# Refining a Minibinder Against a RelE/ParE Family Toxin

The target was a RelE/ParE family toxin from a type II toxin-antitoxin system of an unclassified Mesorhizobium, possibly a single domain of the protein.

Target sequence: MEHEVVFHPQAKVELEELYEHISERASPAIAWSFVAGIRDHCRSLSTFPARGTERTEIKPGLRIVGYRRTVSIAFAVENERVLILGIFYGGRNITPELFEERR

Starting binder sequence: MTLKEFLRELLEWAKREAREGKATTPRELVQALAREKDRRIKNEPEVDPFPVGVIIDLADAQEGVNVEELLEIFQELINQV

Modelled complex:
């Protein structure tokens, strides 16, 4: 069974901010390639959504999977969907407060 | 030192590691690059370590490459910086 992958608006904002951060420091081409890789990795969850680590203590149903050495992807599997709840980089602490408005 | 200059020095170091047989697989070379980046960045406060990590990750994302091809990809990525 395949799940539809849907991005929460805040996760989209985080991707845009990541794009801008890399673009300013390296280049638009490098930023595009990296962000495209993140999006492709997120879409791969449609077929194997039970990846990563369950972090129920942060938020019920939350899973976190790493992308490469630098990015953590927070998501939840809901019915026939995978909801991408956050994109985090640089070893940022992932806390319950980050998800208070993300459903 | 600029990001591009830092990356060039890291590439030249990686080429020596490969020639000396100290990294014989792509996985070994990527691991070595990550460690050497961390060692060097301490002496380069003007270089942001995050985009260095991004470049290393992009090189590592290429499937089915050998060490020489990985070094070529790394150079190509530097050219885009």
């Amino acid at each position: 069974m395949e799940h539809e992958v849907v991005f929460h608006p805040q996760a989209k904002v985080e991707l845009e901010e990541l794009y801008e951060h890399i673009s300013e420091r390296a280049s638009p081409a490098i930023a595009w390639s990296f962000v495209a890789g993140i999006r492709d990795h997120c879409r791969s969850l449609s077929t194997f959504p039970a990846r990563g680590t369950e972090r129920t203590e942060i938020k019920p149903g939350l899973r976190i999977v790493g992308y490469r050495r630098t990015v953590s992807i927070a998501f939840a599997v809901e019915n026939e969907r995978v909801l991408i709840l956050g994109i985090f980089y640089g070893g940022r602490n992932i806390t319950p407060e980050l998800f208070e408005e993300r459903r | 030192m600029t990001l591009k200059e830092f990356l060039r020095e890291l590439l030249e170091w990686a080429k020596r590691e490969a020639r000396e047989g100290k990294a014989t697989t792509p996985r070994e070379l990527v691991q070595a690059l990550a460690r050497e980046k961390d060692r060097r960045i301490k002496n380069e406060p003007e270089v942001d370590p995050f985009p260095v990590g991004v470049i290393i990750d992009l090189a590592d994302a290429q499937e089915g490459v050998n060490v020489e091809e990985l070094l070529e990809i790394f150079q190509e990525l530097i050219n885009q910086v």

The site on the target combined a hydrophobic helical surface, including Leu18, Ile22, Ile30 and Phe34, with the strand residues Thr70 and Tyr89 and the positively charged Arg25, Arg68 and Arg69. The 81-residue minibinder met it mainly through its third helix.

All structures and binding outcomes were computed rather than measured in a laboratory. Each round applied substitutions to the best design so far and compared the resulting binder with it.

## Round 1

Leu3→Ser + Leu58→His replaced two binder leucines, the first resting on target Ala26 and the second on target Ile30, Ser33 and Phe34. The variant was predicted to underperform the starting design by a wide margin. No reliable binding arrangement emerged. Lost hydrophobic packing was a likely cause, although the two substitutions could not be judged separately.

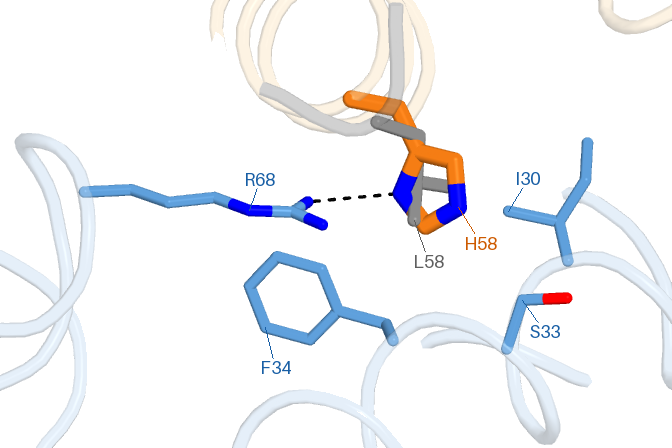
Leu58→His is shown with target Ile30, Ser33, Phe34 and Arg68, with the old side chain gray, the new one orange and target residues blue. The close-ups each come from a single predicted structure, whose polar contacts are dashed; the text goes by what most predictions agree on, which may be fewer bonds.

## Round 2

Leu58→Phe alone changed the side chain lying against target Ile30, Ser33 and Phe34. It left the modelled binder far less sticky than the starting design, with no dependable placement on the target. Phenylalanine is hydrophobic too, but larger and flatter than leucine, so shape probably mattered here.

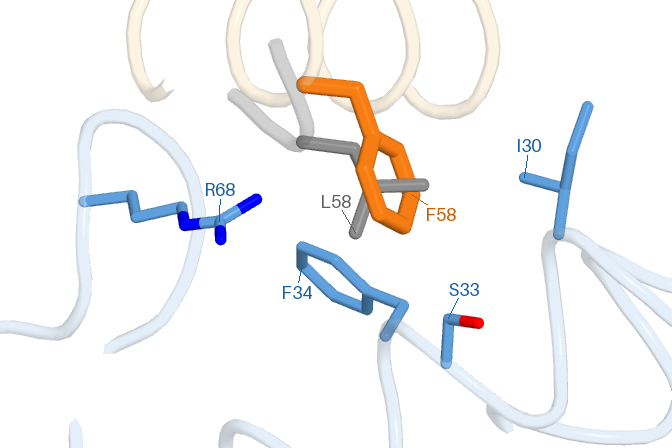
Leu58→Phe is shown with target Ile30, Ser33, Phe34 and Arg68.

## Round 3

Leu58→Thr + Leu77→Phe altered two binder residues that shared target Ile30 as a contact. Against the starting design, this variant was predicted to be much the weaker binder, and its position on the target was uncertain. Short, polar threonine probably could not cover the surface that leucine had, though Phe77 may have contributed.

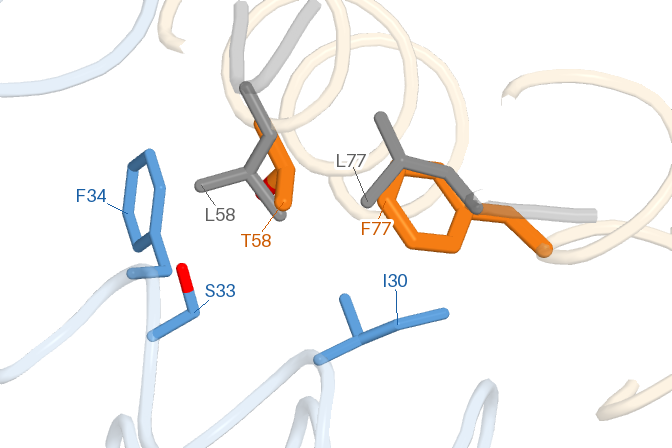
Leu58→Thr + Leu77→Phe is shown with target Ile30, Ser33 and Phe34.

## Round 4

Ala14→Gly + Gln31→Asp changed positions in the binder's first and second helices, neither in steady contact with the target. Predicted binding was stronger, and both substitutions were carried forward.

Binder Asp31 formed a salt bridge with target Arg69, while Gly14 made no lasting contact. Pairing a carboxylate with the positive arginine was the more visible explanation, but neither substitution was tested alone.

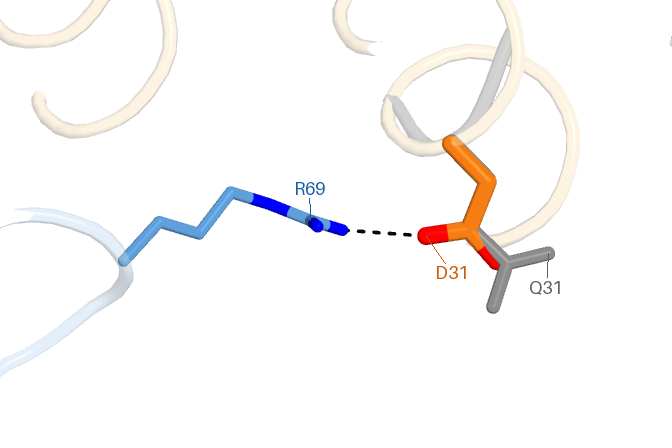
Gln31→Asp is shown with target Arg69.

## Round 5

Val54→Phe + Ile55→Glu replaced neighbours in the binder's third helix. Val54 had touched target Ile22 and Phe34, and Ile55 had touched target Ile30. Computed binding dropped sharply, and no convincing complex was found. The ring may have crowded a closely fitted spot, or the glutamate may have brought an unpaired charge against nonpolar surface.

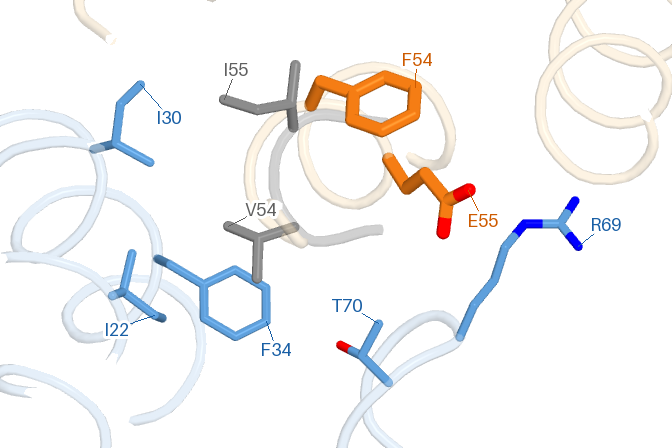
Val54→Phe + Ile55→Glu is laid onto the earlier design's pose, with target Ile22, Ile30, Phe34, Arg69 and Thr70.

## Round 6

Phe50→His + Asp57→Glu changed two well-connected binder residues. Phe50 had lain among target Leu18, His21, Ile22, Thr70 and Tyr89. Asp57 had leaned on target Arg68 and hydrogen-bonded to target Thr70 and the Arg69 backbone. The prediction was a far worse binder.

Of the phenylalanine's partners, His50 kept only Tyr89, adding a backbone hydrogen bond to it. Glu57 still reached target Arg68 and Thr70 but lost the bond to Arg69. The smaller, more polar ring probably filled the hydrophobic site poorly, and the longer acid may have fitted the loop less well.

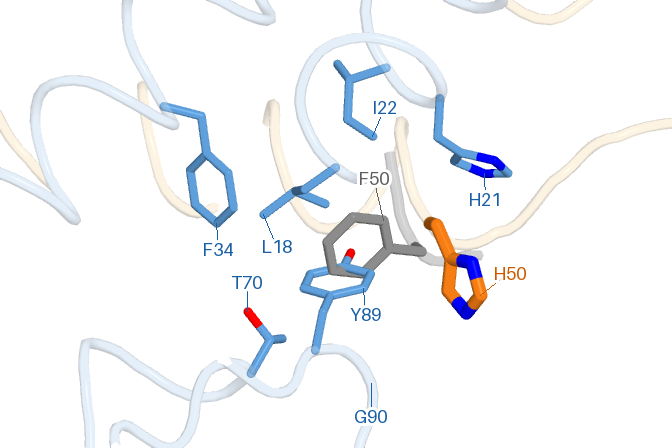
Phe50→His is shown with target Leu18, His21, Ile22, Phe34, Thr70, Tyr89 and Gly90.

## Round 7

Ile55→Thr + Leu58→Gln put polar side chains at two positions touching target Ile30, with Leu58 also covering target Ser33 and Phe34. The variant was predicted to underperform the best design so far.

Gln58 retained Ser33 and Phe34 but not Ile30, which Thr55 only grazed. Binder Gln80 also lost its contacts with target Ser27 and Ile30. Uncovering that isoleucine was a plausible cost.

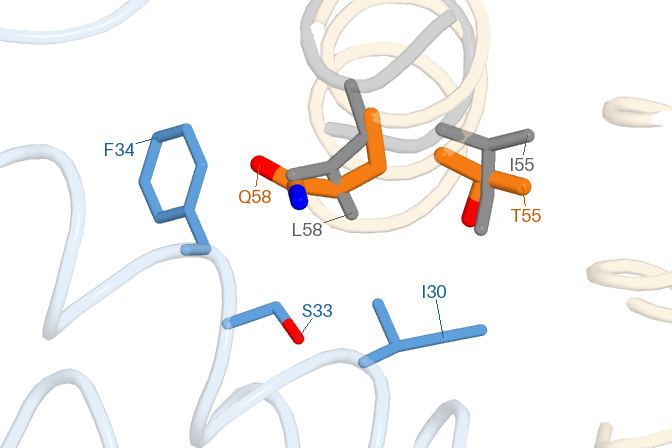
Ile55→Thr + Leu58→Gln is shown with target Ile30, Ser33 and Phe34.

## Round 8

Asp31→Val + Leu77→Phe replaced the acid paired with target Arg69 and a leucine touching target Ile30. The pair made the modelled binder less sticky.

Phe77 still met Ile30, but Val31 had no stable partner. Binder Ala34 also parted from target Arg69, and binder Pro51 from target Arg25. A looser hold around Arg69 may have been responsible, though the effect of each substitution remained unresolved.

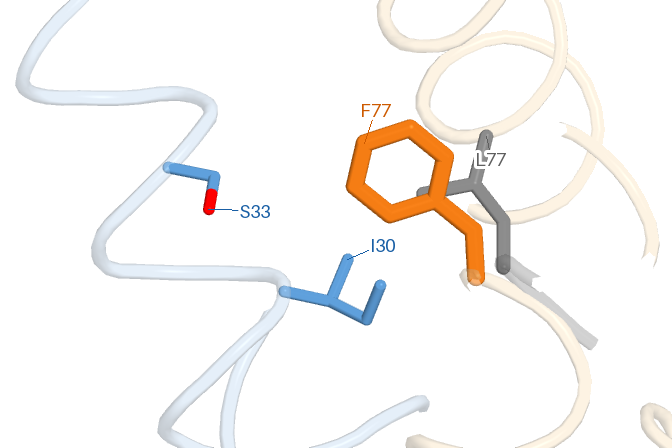
Leu77→Phe is shown with target Ile30 and Ser33.

## Round 9

Leu58→Phe was tried again, now alongside Gly14 and Asp31, at the position facing target Ile30, Ser33 and Phe34. Compared with the best design so far, it was expected to be a far weaker binder. Again it could not be placed with confidence, supporting the inference that the ring did not fit.

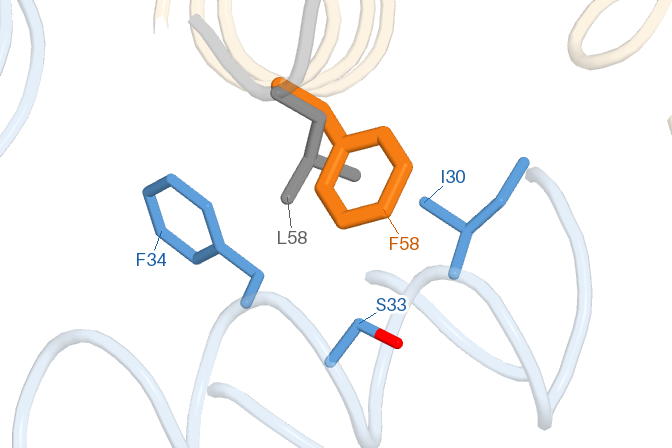
Leu58→Phe is shown with target Ile30, Ser33 and Phe34.

## Round 10

Leu3→Phe + Val54→Leu enlarged one side chain touching target Ala26 and another touching target Ile22 and Phe34. Predicted binding was much weaker.

Both new residues kept those partners, yet binder Asp31 and Ala34 lost target Arg69, and binder Asp48 lost a hydrogen bond to target His21. Extra bulk at either position may have propped the surfaces apart, preserving local contacts at the expense of distant ones.

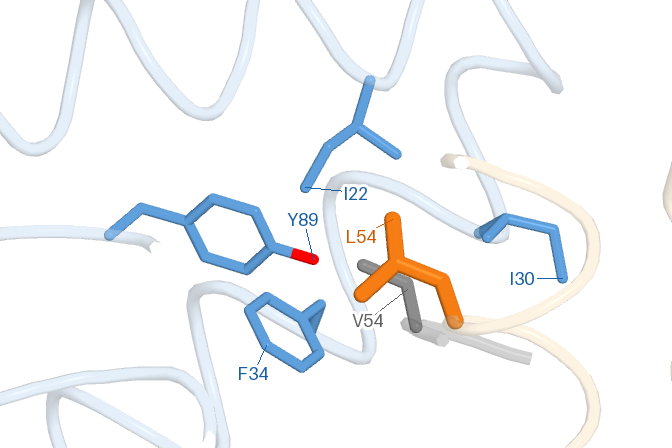
Val54→Leu is shown with target Ile22, Ile30, Phe34 and Tyr89.

## Round 11

Pro51→Ile + Ile55→Val changed third-helix residues that rested on target Arg25 and Ile30, respectively. Computed binding rose, and this variant became the best design so far.

Ile51 kept the Arg25 contact and also reached target Ile22, whereas Val55 no longer touched the target consistently. Added hydrophobic packing at position 51 probably outweighed the contact given up at 55, although the pair was only assessed together.

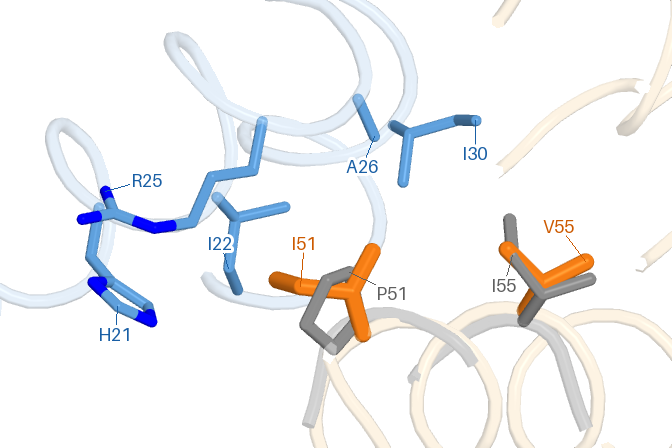
Pro51→Ile + Ile55→Val is shown with target His21, Ile22, Arg25, Ala26 and Ile30.

## Round 12

Asp48→Phe + Phe50→Ser replaced a loop residue hydrogen-bonded to target His21 and the ring seated among target Leu18, His21, Ile22, Thr70 and Tyr89. The calculation indicated a far worse binder.

The binder shifted on the target, with Ser50 making no steady contact and Phe48 only brushing target Glu16. The ring at position 50 had probably served as an anchor that a ring nearby could not replace.

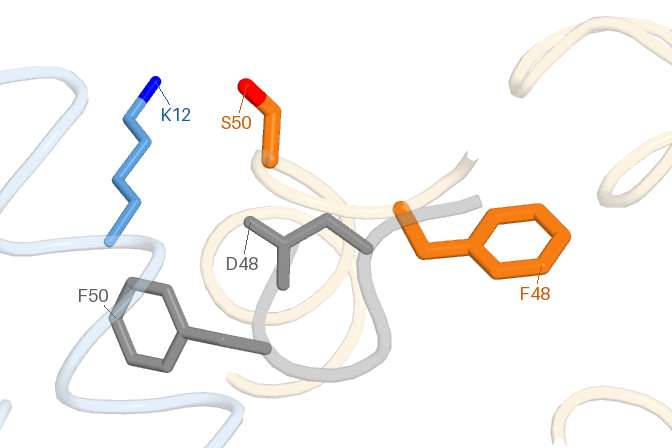
Asp48→Phe + Phe50→Ser is shown with target Lys12, with the old binder laid onto the new pose.

## Round 13

Asp57→Arg + Gln80→Asn reversed a charge beside target Arg68 and shortened a residue that touched target Ile30 and made a backbone hydrogen bond with target Ser27. The variant was predicted to fall short of the best design so far.

Arg57 still lay against Arg68 but brought positive charge close to target Arg69, and binder Asp60 lost its salt bridge with Arg68. Asn80 kept only the Ser27 bond. Charge repulsion and reduced packing could both have contributed.

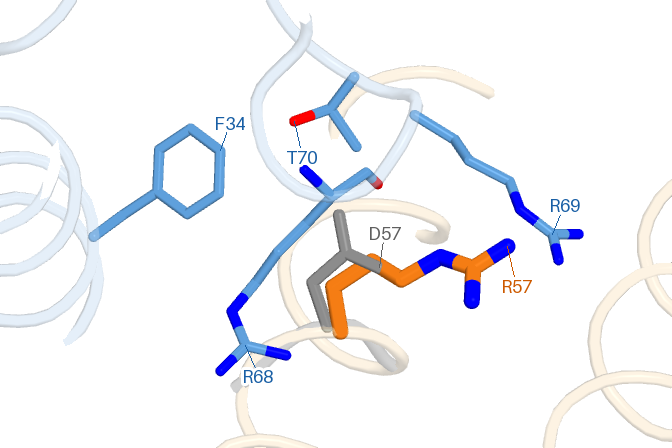
Asp57→Arg is shown with target Phe34, Arg68, Arg69 and Thr70.

## Round 14

Pro49→Ser changed a residue at the start of the binder's third helix that had no steady target contact. It rendered the modelled binder far less sticky, and no trustworthy complex emerged. Direct contacts did not explain this. Proline restricts the backbone and often suits the start of a helix, so it may have positioned the neighbouring Phe50.

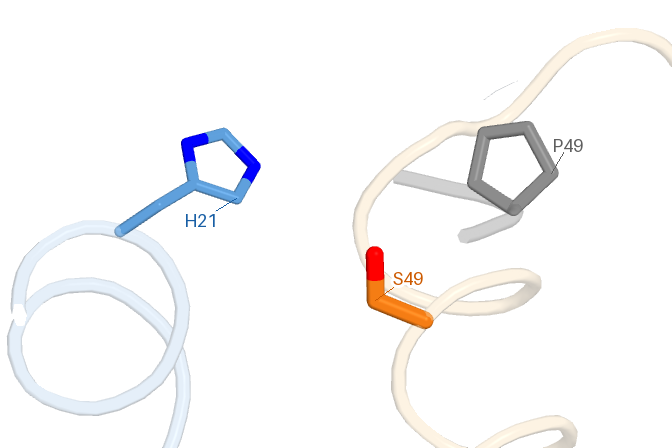
Pro49→Ser is laid onto the earlier design's pose, with target His21.

## Round 15

Asp31→Thr + Gln80→Met replaced the salt-bridge partner of target Arg69 and the residue contacting target Ser27 and Ile30. The variant was predicted to bind about as well as the best design so far and was not adopted.

Met80 preserved both contacts, while Thr31 scarcely reached Arg69. The salt bridge therefore seemed dispensable here, unless methionine offset its loss.

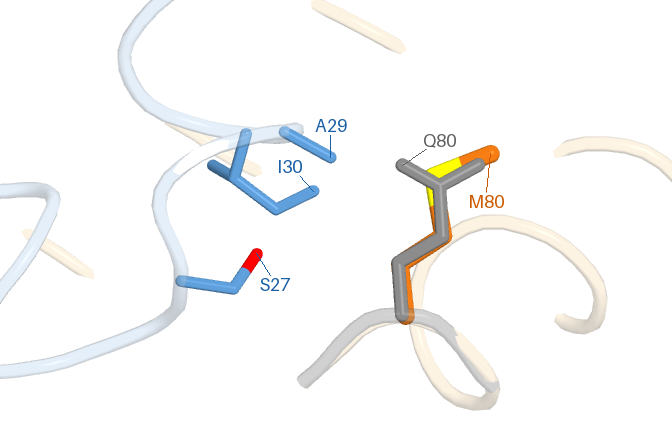
Gln80→Met is shown with target Ser27, Ala29 and Ile30.

## Round 16

Ala34→Ile + Leu77→Phe enlarged a binder alanine lying against target Arg69 and a leucine that now only skimmed target Ile30. Predicted binding was about the same, so neither substitution was kept.

Ile34 maintained the Arg69 contact, Phe77 settled against Ile30, and binder Gln80 gained target Ala29. These positions apparently had room for larger side chains, but the added contact brought no computed advantage.

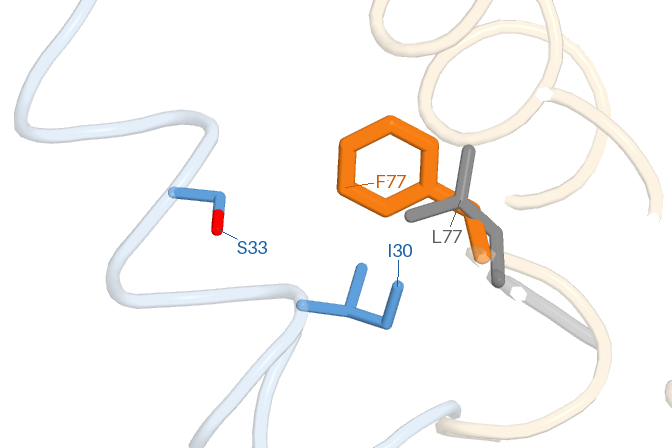
Leu77→Phe is shown with target Ile30 and Ser33.

## Round 17

Ala59→Leu enlarged a third-helix residue with no consistent target contact. Computed binding rose, and the substitution was carried forward.

Leu59 made no steady target contact either, but binder Asp57 gained packing against target Arg69 and Thr70 and a hydrogen bond to the Thr70 backbone. The effect was probably indirect, with leucine perhaps adjusting how the helix sat within the binder.

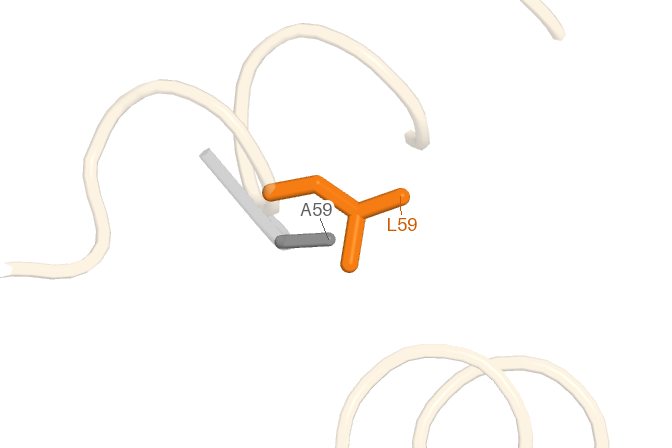
Ala59→Leu is shown with no target residue close enough to be drawn.

## Round 18

Asp31→Glu + Ile51→Val lengthened the acid paired with target Arg69 and trimmed the side chain touching target Ile22 and Arg25. The change was predicted to be roughly neutral and was not retained.

Glu31 hardly touched Arg69, and Val51 kept only Arg25. Meanwhile, binder Asp48 gained a salt bridge with target Arg25, and binder Val81 met target Ala26. These gains may have balanced the losses.

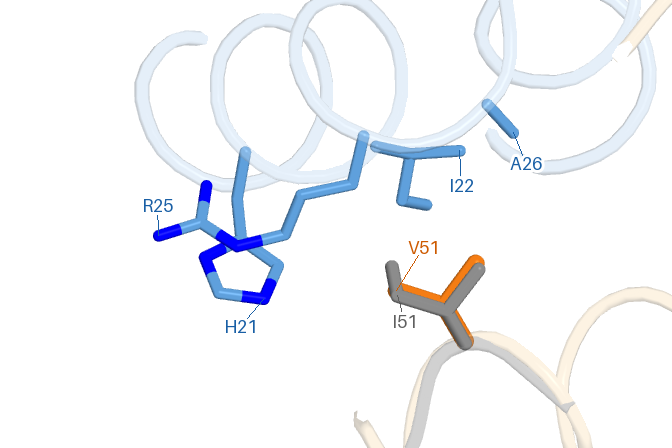
Ile51→Val is shown with target His21, Ile22, Arg25 and Ala26.

## Round 19

Asp57→Pro + Asp60→Glu changed two binder acids. Asp57 had touched target Phe34, Arg68, Arg69 and Thr70, hydrogen-bonding to the last two. Asp60 had held target Arg68 through packing, a salt bridge and a backbone hydrogen bond. The variant was predicted to underperform the best design so far severely.

Pro57 touched only Phe34 and Arg68, and Glu60 kept only the salt bridge. Binder Asp31 and Ala34 lost target Arg69, and binder Gln80 lost its bond to target Ser27. Proline cannot supply aspartate's hydrogen bonds and can distort a helix, making it the likelier cause, though it was not tested alone.

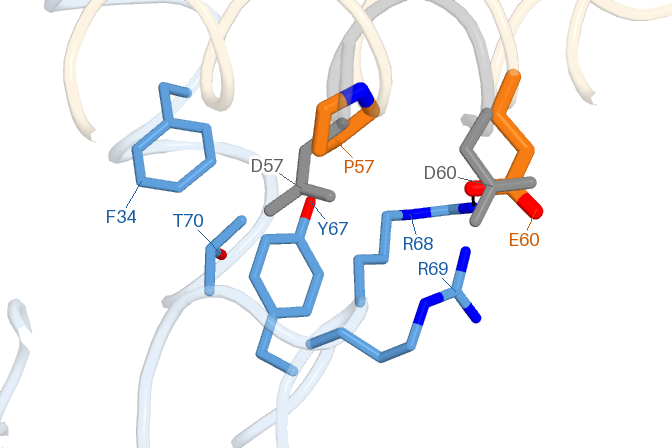
Asp57→Pro + Asp60→Glu is shown with target Phe34, Tyr67, Arg68, Arg69 and Thr70.

## The final design

The best design overall came from round 17 and carried Ala14→Gly + Gln31→Asp + Pro51→Ile + Ile55→Val + Ala59→Leu. It was predicted to bind far better than the starting design, with a confidently modelled interface.

Final binder sequence: MTLKEFLRELLEWGKREAREGKATTPRELVDALAREKDRRIKNEPEVDPFIVGVVIDLLDAQEGVNVEELLEIFQELINQV

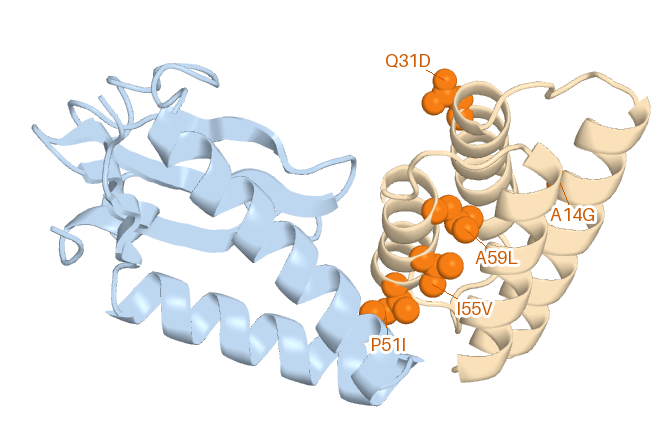
The final complex is shown with the target pale blue, the binder pale orange and side chains differing from the start as orange spheres.

## What the target wanted from a binder

The predictions favored a closely fitted hydrophobic face on the binder's third helix. It comprised aromatic Phe50 between target Leu18, Ile22 and Tyr89, aliphatic Ile51 against target Ile22 and Arg25, compact Val54 against target Ile22 and Phe34, and Leu58 across target Ile30, Ser33 and Phe34.

Beside that face, they favored short acids at binder positions 57 and 60, engaging the target from Arg68 to Thr70. Binder Asp31 added a salt bridge, although positions 31, 34, 77 and 80 each tolerated alternatives in some pairings. Binder Pro49 and Leu59 were favored without steadily touching the target.

The variants to avoid, according to the predictions, were those that replaced binder Leu58 or Pro49, put polar residues at 50 or 55, enlarged Val54, or exchanged Asp57 for a longer acid, a positive charge or proline. Of these, only Leu58→Phe and Pro49→Ser were tested singly, so the other cautions rested on paired substitutions.